The starting design is a 75-residue minibinder that lays its third and fourth helices against a mostly helical surface of a bacterial Zn peptidase.

Starting design: MKQEDKERFTAFARAYAKDGSSVSSEDKRFAKSLLYEDPEVSEEDKHELFSIAFKISNEEGASPDEFFASLLEAQ

Target: MMTTVKSVIEQHGSSAPVNIEQMIRDLGIELDKEAKLSPEISGQIEMLENDTYKISANGDHHYYRRRFTMAHELAHYILHRDLIGRGLDDNQMYRSTVAGNFYNPRVQPSHEIEANQLAADLLVPGKVLRKLWESGERNLEKLAKQFQVSKSAMEIRLKTLNLK

The binder's Y36, F50, F54, F68 and L72 gather around a nonpolar patch formed by the target's I78, L79 and L118. On helix 3, H47 hydrogen-bonds to target E114. Helix 4 runs from P64 and D65, near target D121 and L122, to E73, which hydrogen-bonds to the backbone of target V5 and K6.

However plausible, all structures and binding effects here are predicted rather than measured. Each design edits the reference, the best binder so far, and is compared with it.

Up, down or flat: how does F54->D/E66->D/E73->D affect binding? Down, by prediction, with no reliable bound arrangement. In the reference, F54 rests on target E114, Q117 and L118, E66 on target K6 and E10, and E73 on target T4 and V5. Replacing a ring with an acid beside E114 looks costly, but the edits are not separated.

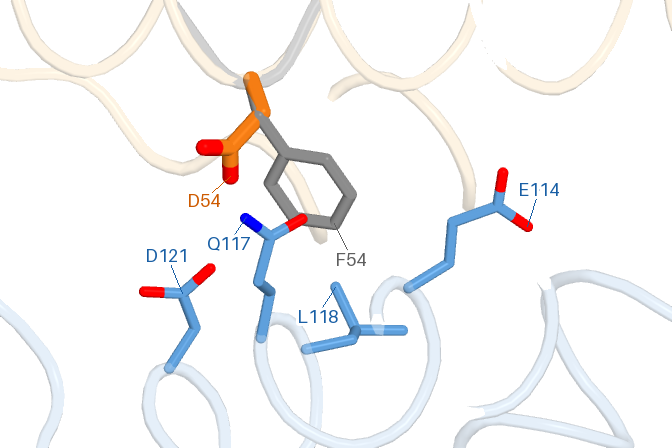
F54->D laid onto the reference pose, with the old side chain gray, the new one orange, and target E114, Q117, L118 and D121 blue. Throughout, dashed lines are the polar contacts of just the one model drawn; a bond that most other predictions lack is treated as absent in the text.

Does H47->R improve or worsen binding? It is predicted to worsen it. Histidine touches target S110 and hydrogen-bonds to E114, whereas the arginine design cannot be placed with confidence. Arginine ought to suit an acidic neighbor, so the contacts leave this unexplained.

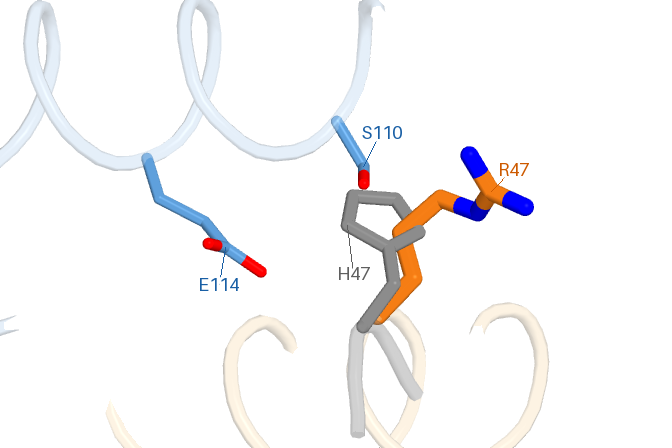
H47->R beside target S110 and E114.

What would you expect T10->I/P64->S/L72->E to do to binding? Probably weaken it, and no dependable complex is predicted. T10 has no lasting target contact, P64 leans on target D121, and L72 covers target I78. Losing proline's rigidity or leucine's nonpolar surface could matter, but neither can be singled out.

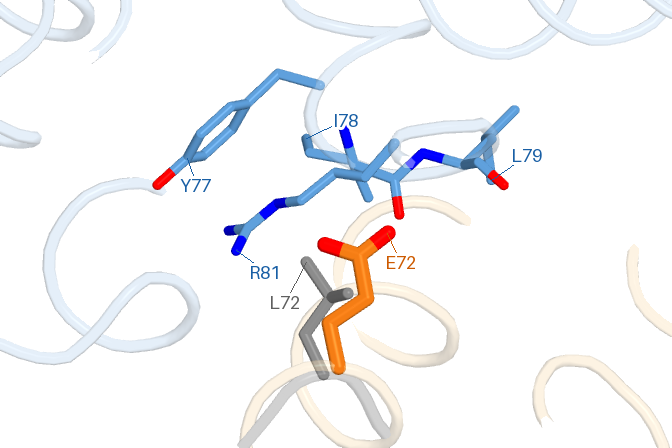
L72->E laid onto the reference pose, near target I78, L79 and R81.

Is binding up, down or flat with E73->D alone? Sharply up, by prediction, and this design becomes the reference. Aspartate keeps glutamate's contacts, touching target T4 and V5 and hydrogen-bonding to the backbone of V5 and K6. An acid suits the exposed backbone NH groups at the start of a helix. The shorter one may fit with less strain, though the contacts do not explain so large a gain.

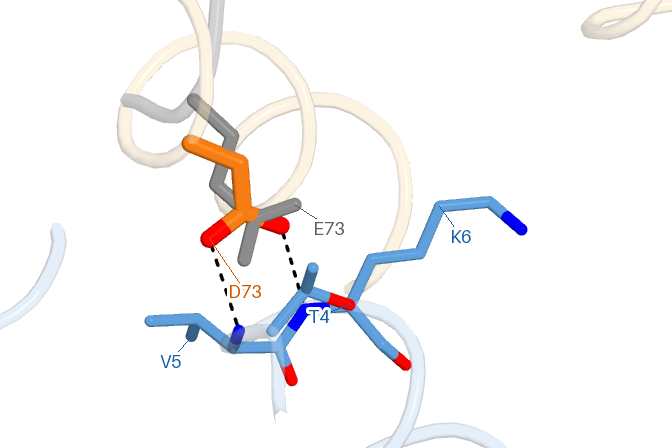
E73->D beside target T4, V5 and K6.

Can you tell whether H47->R/D65->S/L72->E improves or worsens binding? It improves predicted binding, and all three edits enter the reference. D65 holds a negative charge close to target D121. Serine removes that repulsion and hydrogen-bonds to D121 through both side chain and backbone, while binder S63 gains a bond to the same acid. E72 gives up target V5 and I78 and forms a salt bridge with R81, and R47 loses histidine's bond to target E114. Serine seems the likeliest benefit, though it is not tested alone.

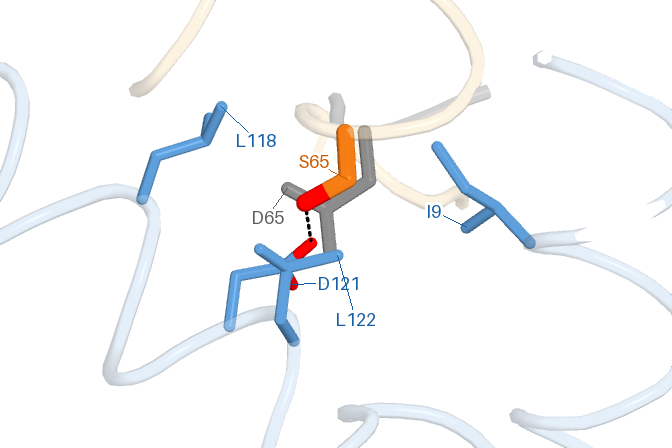
D65->S among target I9, L118, D121 and L122.

What, if anything, should R47->H do to binding? Probably nothing: the prediction is about level, and R47 stays. Histidine keeps the contact with target S110 and restores the hydrogen bond to E114 without benefit. Its earlier advantage over arginine apparently depends on the rest of the binder.

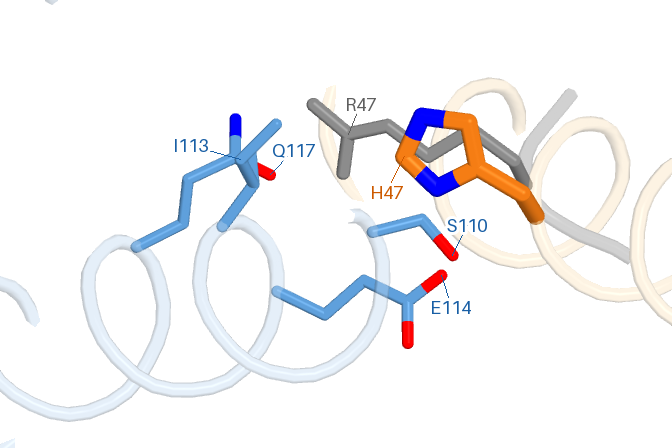
R47->H near target S110, I113, E114 and Q117.

Does S65->R send binding up, down or nowhere? Far down, as computed. Arginine forms a salt bridge with target D121 and reaches P125, yet binder F50, N58 and E66 lose their respective contacts with target Q117, L161 and I9. The likely trouble is bulk: a long side chain near the start of helix 4 may disturb the fit more than a charge pair can repay.

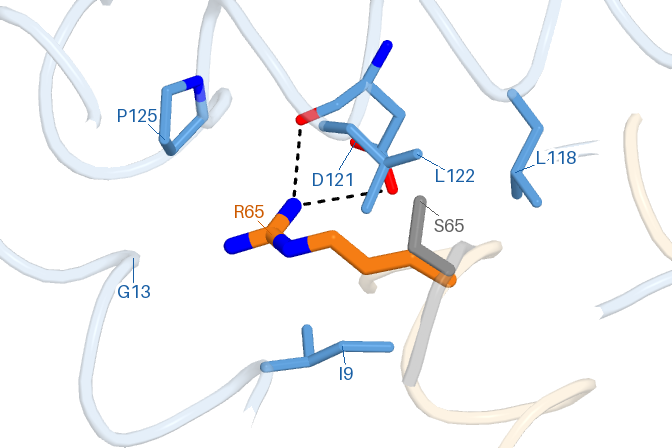
S65->R among target I9, L118, D121, L122 and P125.

Is binding improved or worsened by R47->S? Neither; it looks neutral in the prediction, and the reference stands. Serine lets go of target S110 and hydrogen-bonds to E114. With serine, histidine and arginine all comparable in this setting, this polar site seems undemanding about size.

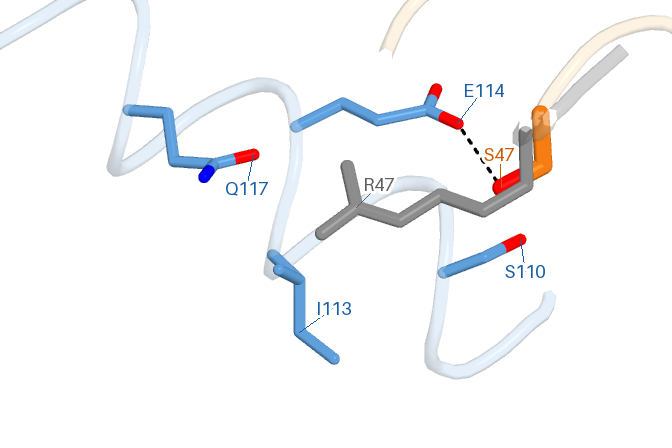
R47->S near target S110, I113, E114 and Q117.

What would you expect of R47->H/F50->W/P64->Q? Probably weaker binding, according to the prediction. W50 keeps target L79 and E114 but loses Q117, and Q64 only grazes target D121, where proline sits snugly. Binder F54 and F68 both leave target L118, and S63 loses its bond to D121. Since the histidine edit is neutral alone, suspicion falls on the larger ring, the lost proline, or both.

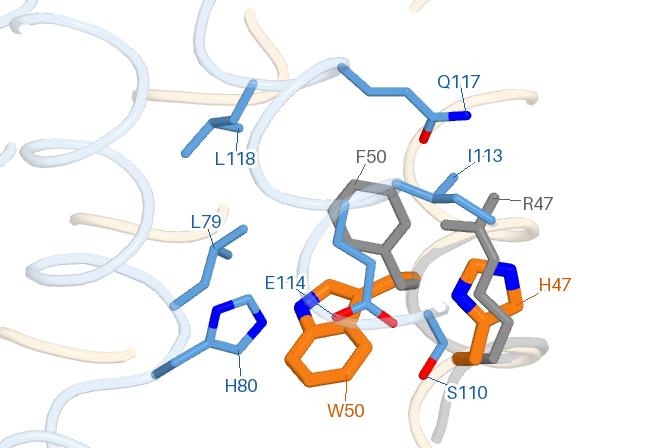
F50->W and R47->H with target L79, S110, E114, Q117 and L118.

Up, down or flat: where does F68->S take binding? Down, as modelled. Phenylalanine extends from helix 4 onto target L79 and L118, which the small, polar serine scarcely reaches. Binder F50 picks up L118 while F54 loses it, a rearrangement that apparently cannot replace a ring between the leucines.

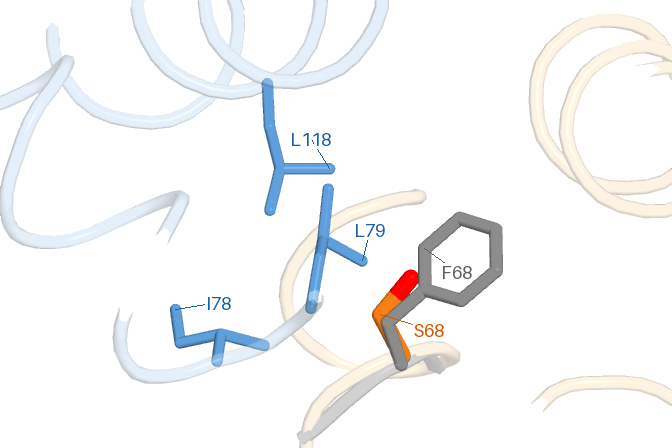
F68->S facing target I78, L79 and L118.

Does R47->E/S63->A/S65->A improve or worsen binding? It greatly worsens predicted binding. The alanines lack the hydroxyls that bond to target D121, although A65 keeps its backbone bond and its packing on target I9, L118 and L122. E47 hydrogen-bonds to target S110 but brings an acid into the neighborhood of E114. The missing hydroxyls are a plausible cause, with the charge reversal possibly contributing.

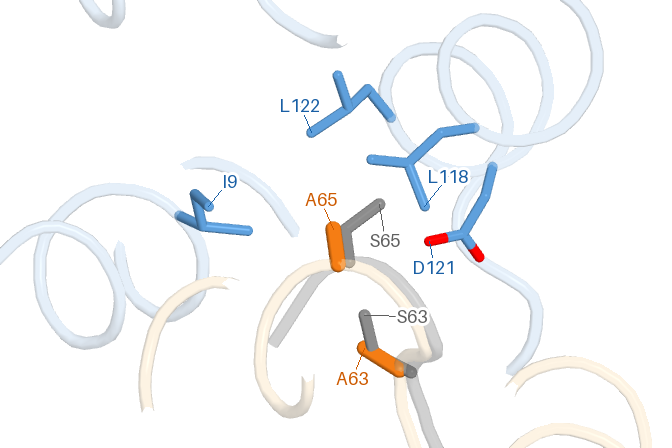
S65->A and S63->A near target I9, L118, D121 and L122.

How would you expect F50->A/F54->Y/E66->K to change binding, if at all? The prediction is a severe weakening. A50 loses target L79 and Q117 and hardly meets E114, while Y54 keeps target Q117 but loses L118 and T160. K66 removes the repulsion with target E10, which should help, though it also leaves target K6. Uncovering the leucines may outweigh any such relief, but no edit is isolated.

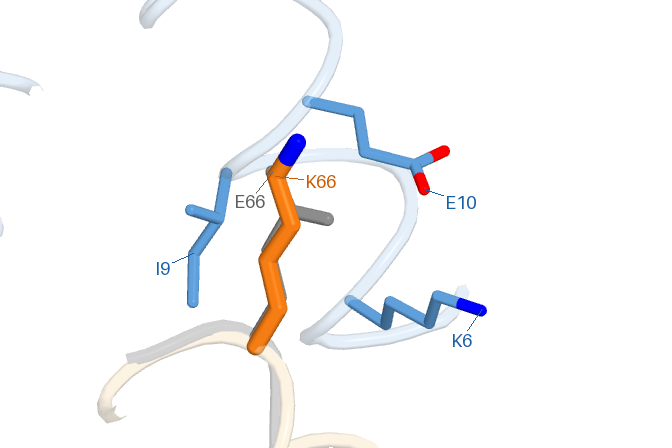
E66->K beside target K6, I9 and E10.

Is binding up, down or flat after E72->L? Up, by prediction, making this the new reference. Leucine gives up the salt bridge with target R81 but still lies against that residue and adds target V5. Elsewhere, binder R47 gains a hydrogen bond to target H111. Nonpolar packing seems worth more here than a charge pair that must compete with water. This also suggests that the earlier design carrying D65->S gains despite its E72.

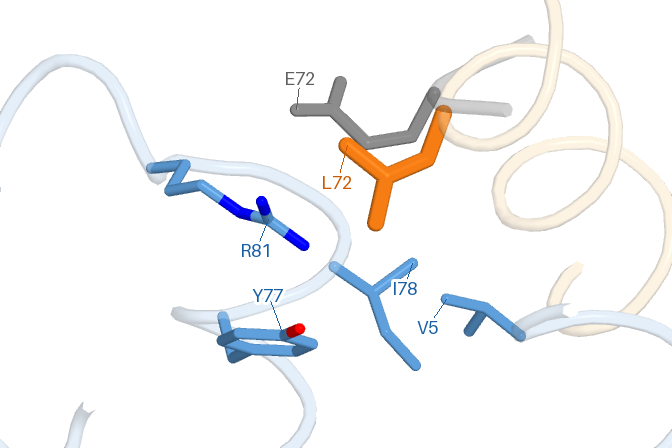
E72->L among target V5, Y77, I78 and R81.

Can you tell whether N58->T helps or harms binding? Neither, as computed, so N58 stays. Both side chains merely brush target T160 and L161 from helix 3, and threonine also skims target R130. So peripheral a position probably has little to gain or lose from this swap.

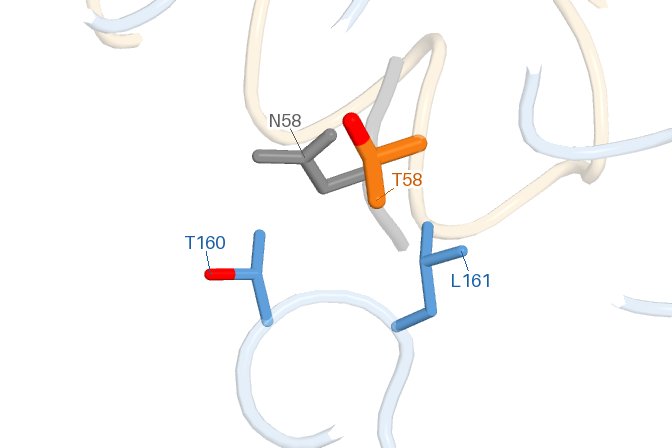
N58->T near target T160 and L161.

What should F54->L do to the strength of binding? Probably nothing: the prediction is about even, and F54 is kept. Leucine holds target Q117 but loses E114 and L118. Binder F68 gains contact with L118, which may make up for the smaller side chain.

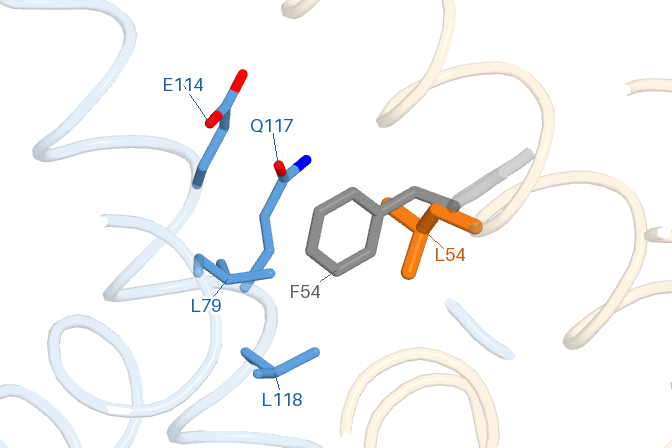
F54->L with target L79, E114, Q117 and L118.

Up, down or flat: how does S63->H/S65->H/F68->M affect binding? Steeply down in the prediction, which offers no trustworthy placement. Both serines that bond to target D121 become bulkier rings, and a flexible methionine replaces the phenylalanine on target L79. Crowding around D121 would agree with the result for S65->R, but there are no new contacts to confirm it.

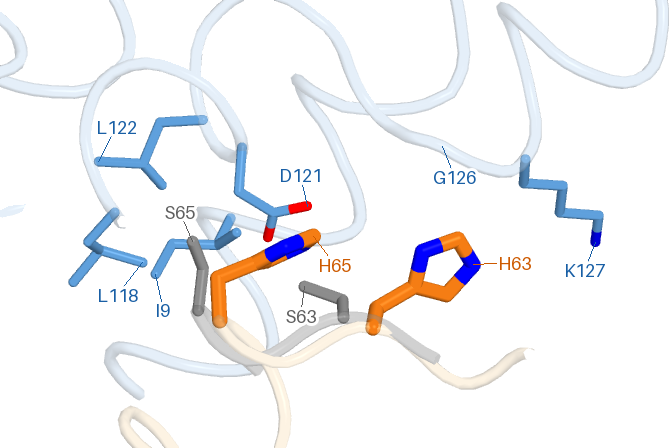
S65->H and S63->H near target I9, L118, D121, L122 and K127.

Does F54->I improve or worsen binding? Neither; the modelled effect is neutral, and the reference is unchanged. Isoleucine retains target Q117 and L118, binder F68 again gains L118, and binder L72 shifts from target V5 and R81 to I78. Position 54 evidently need not be aromatic when a sizeable nonpolar side chain fills it.

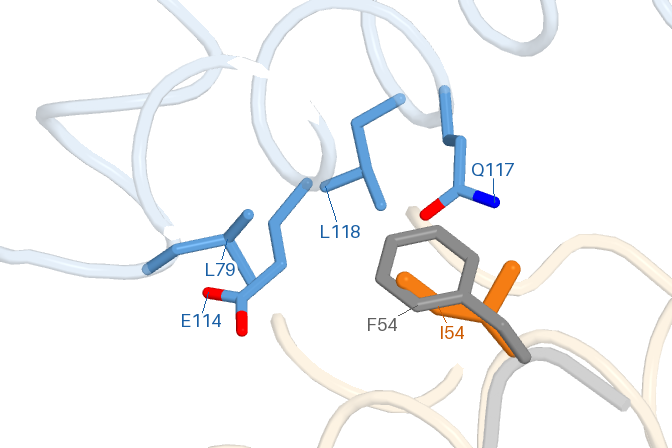
F54->I with target L79, E114, Q117 and L118.

What, if anything, would you expect D73->A to do to binding? Probably nothing, by prediction, and D73 stays. Alanine makes no lasting contact, giving up target T4 and V5 and the backbone bonds to V5 and K6. Those bonds therefore seem dispensable here, and the gain from E73->D may owe more to removing glutamate than to anything aspartate supplies.

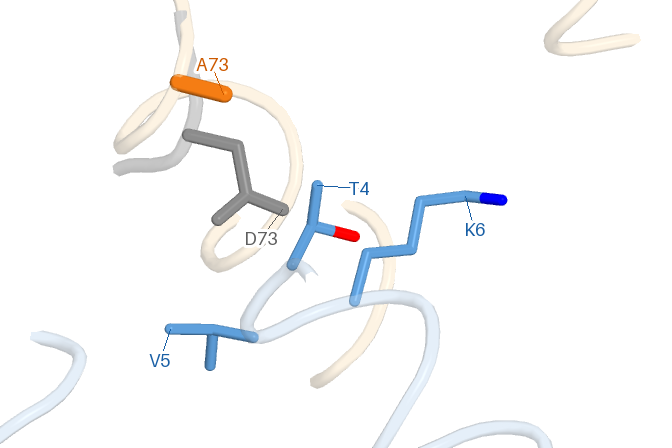
D73->A beside target T4, V5 and K6.

The best design overall is the reference reached with E72->L. It differs from the start by H47->R/D65->S/E73->D and is predicted to bind far better, with a confidently modelled interface in which R47 also forms a salt bridge with target E114.

Final design: MKQEDKERFTAFARAYAKDGSSVSSEDKRFAKSLLYEDPEVSEEDKRELFSIAFKISNEEGASPSEFFASLLDAQ

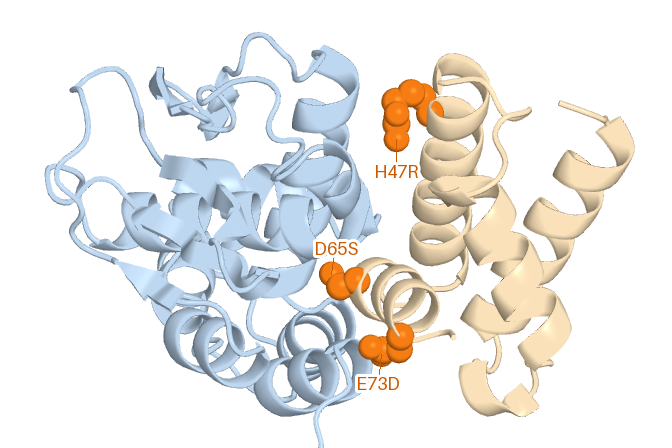
The whole final complex, with the target pale blue, the binder pale orange, and side chains that differ from the start as orange spheres.

Against this target, the predictions favor small hydrogen-bond donors around its D121: serines at binder positions 63 and 65, with P64 between them. They also favor nonpolar cover for target L79, L118 and V5, supplied by F68, L72 and phenylalanine, leucine or isoleucine at 54. F50 is best kept, although it is only changed alongside other residues, as are S63 and P64. At 73, aspartate is preferred to glutamate, and alanine does about as well as aspartate. Position 58 accepts threonine, and 47 accepts several polar residues in a binder that carries S65 and D73.

The predictions disfavor a bulky side chain at 65, a small polar one at 68 and glutamate at 72, and probably also an acid beside target D121 or the loss of both serine hydroxyls. At 65 and 72 alike, they favor a side chain that fits its site over one that adds a salt bridge.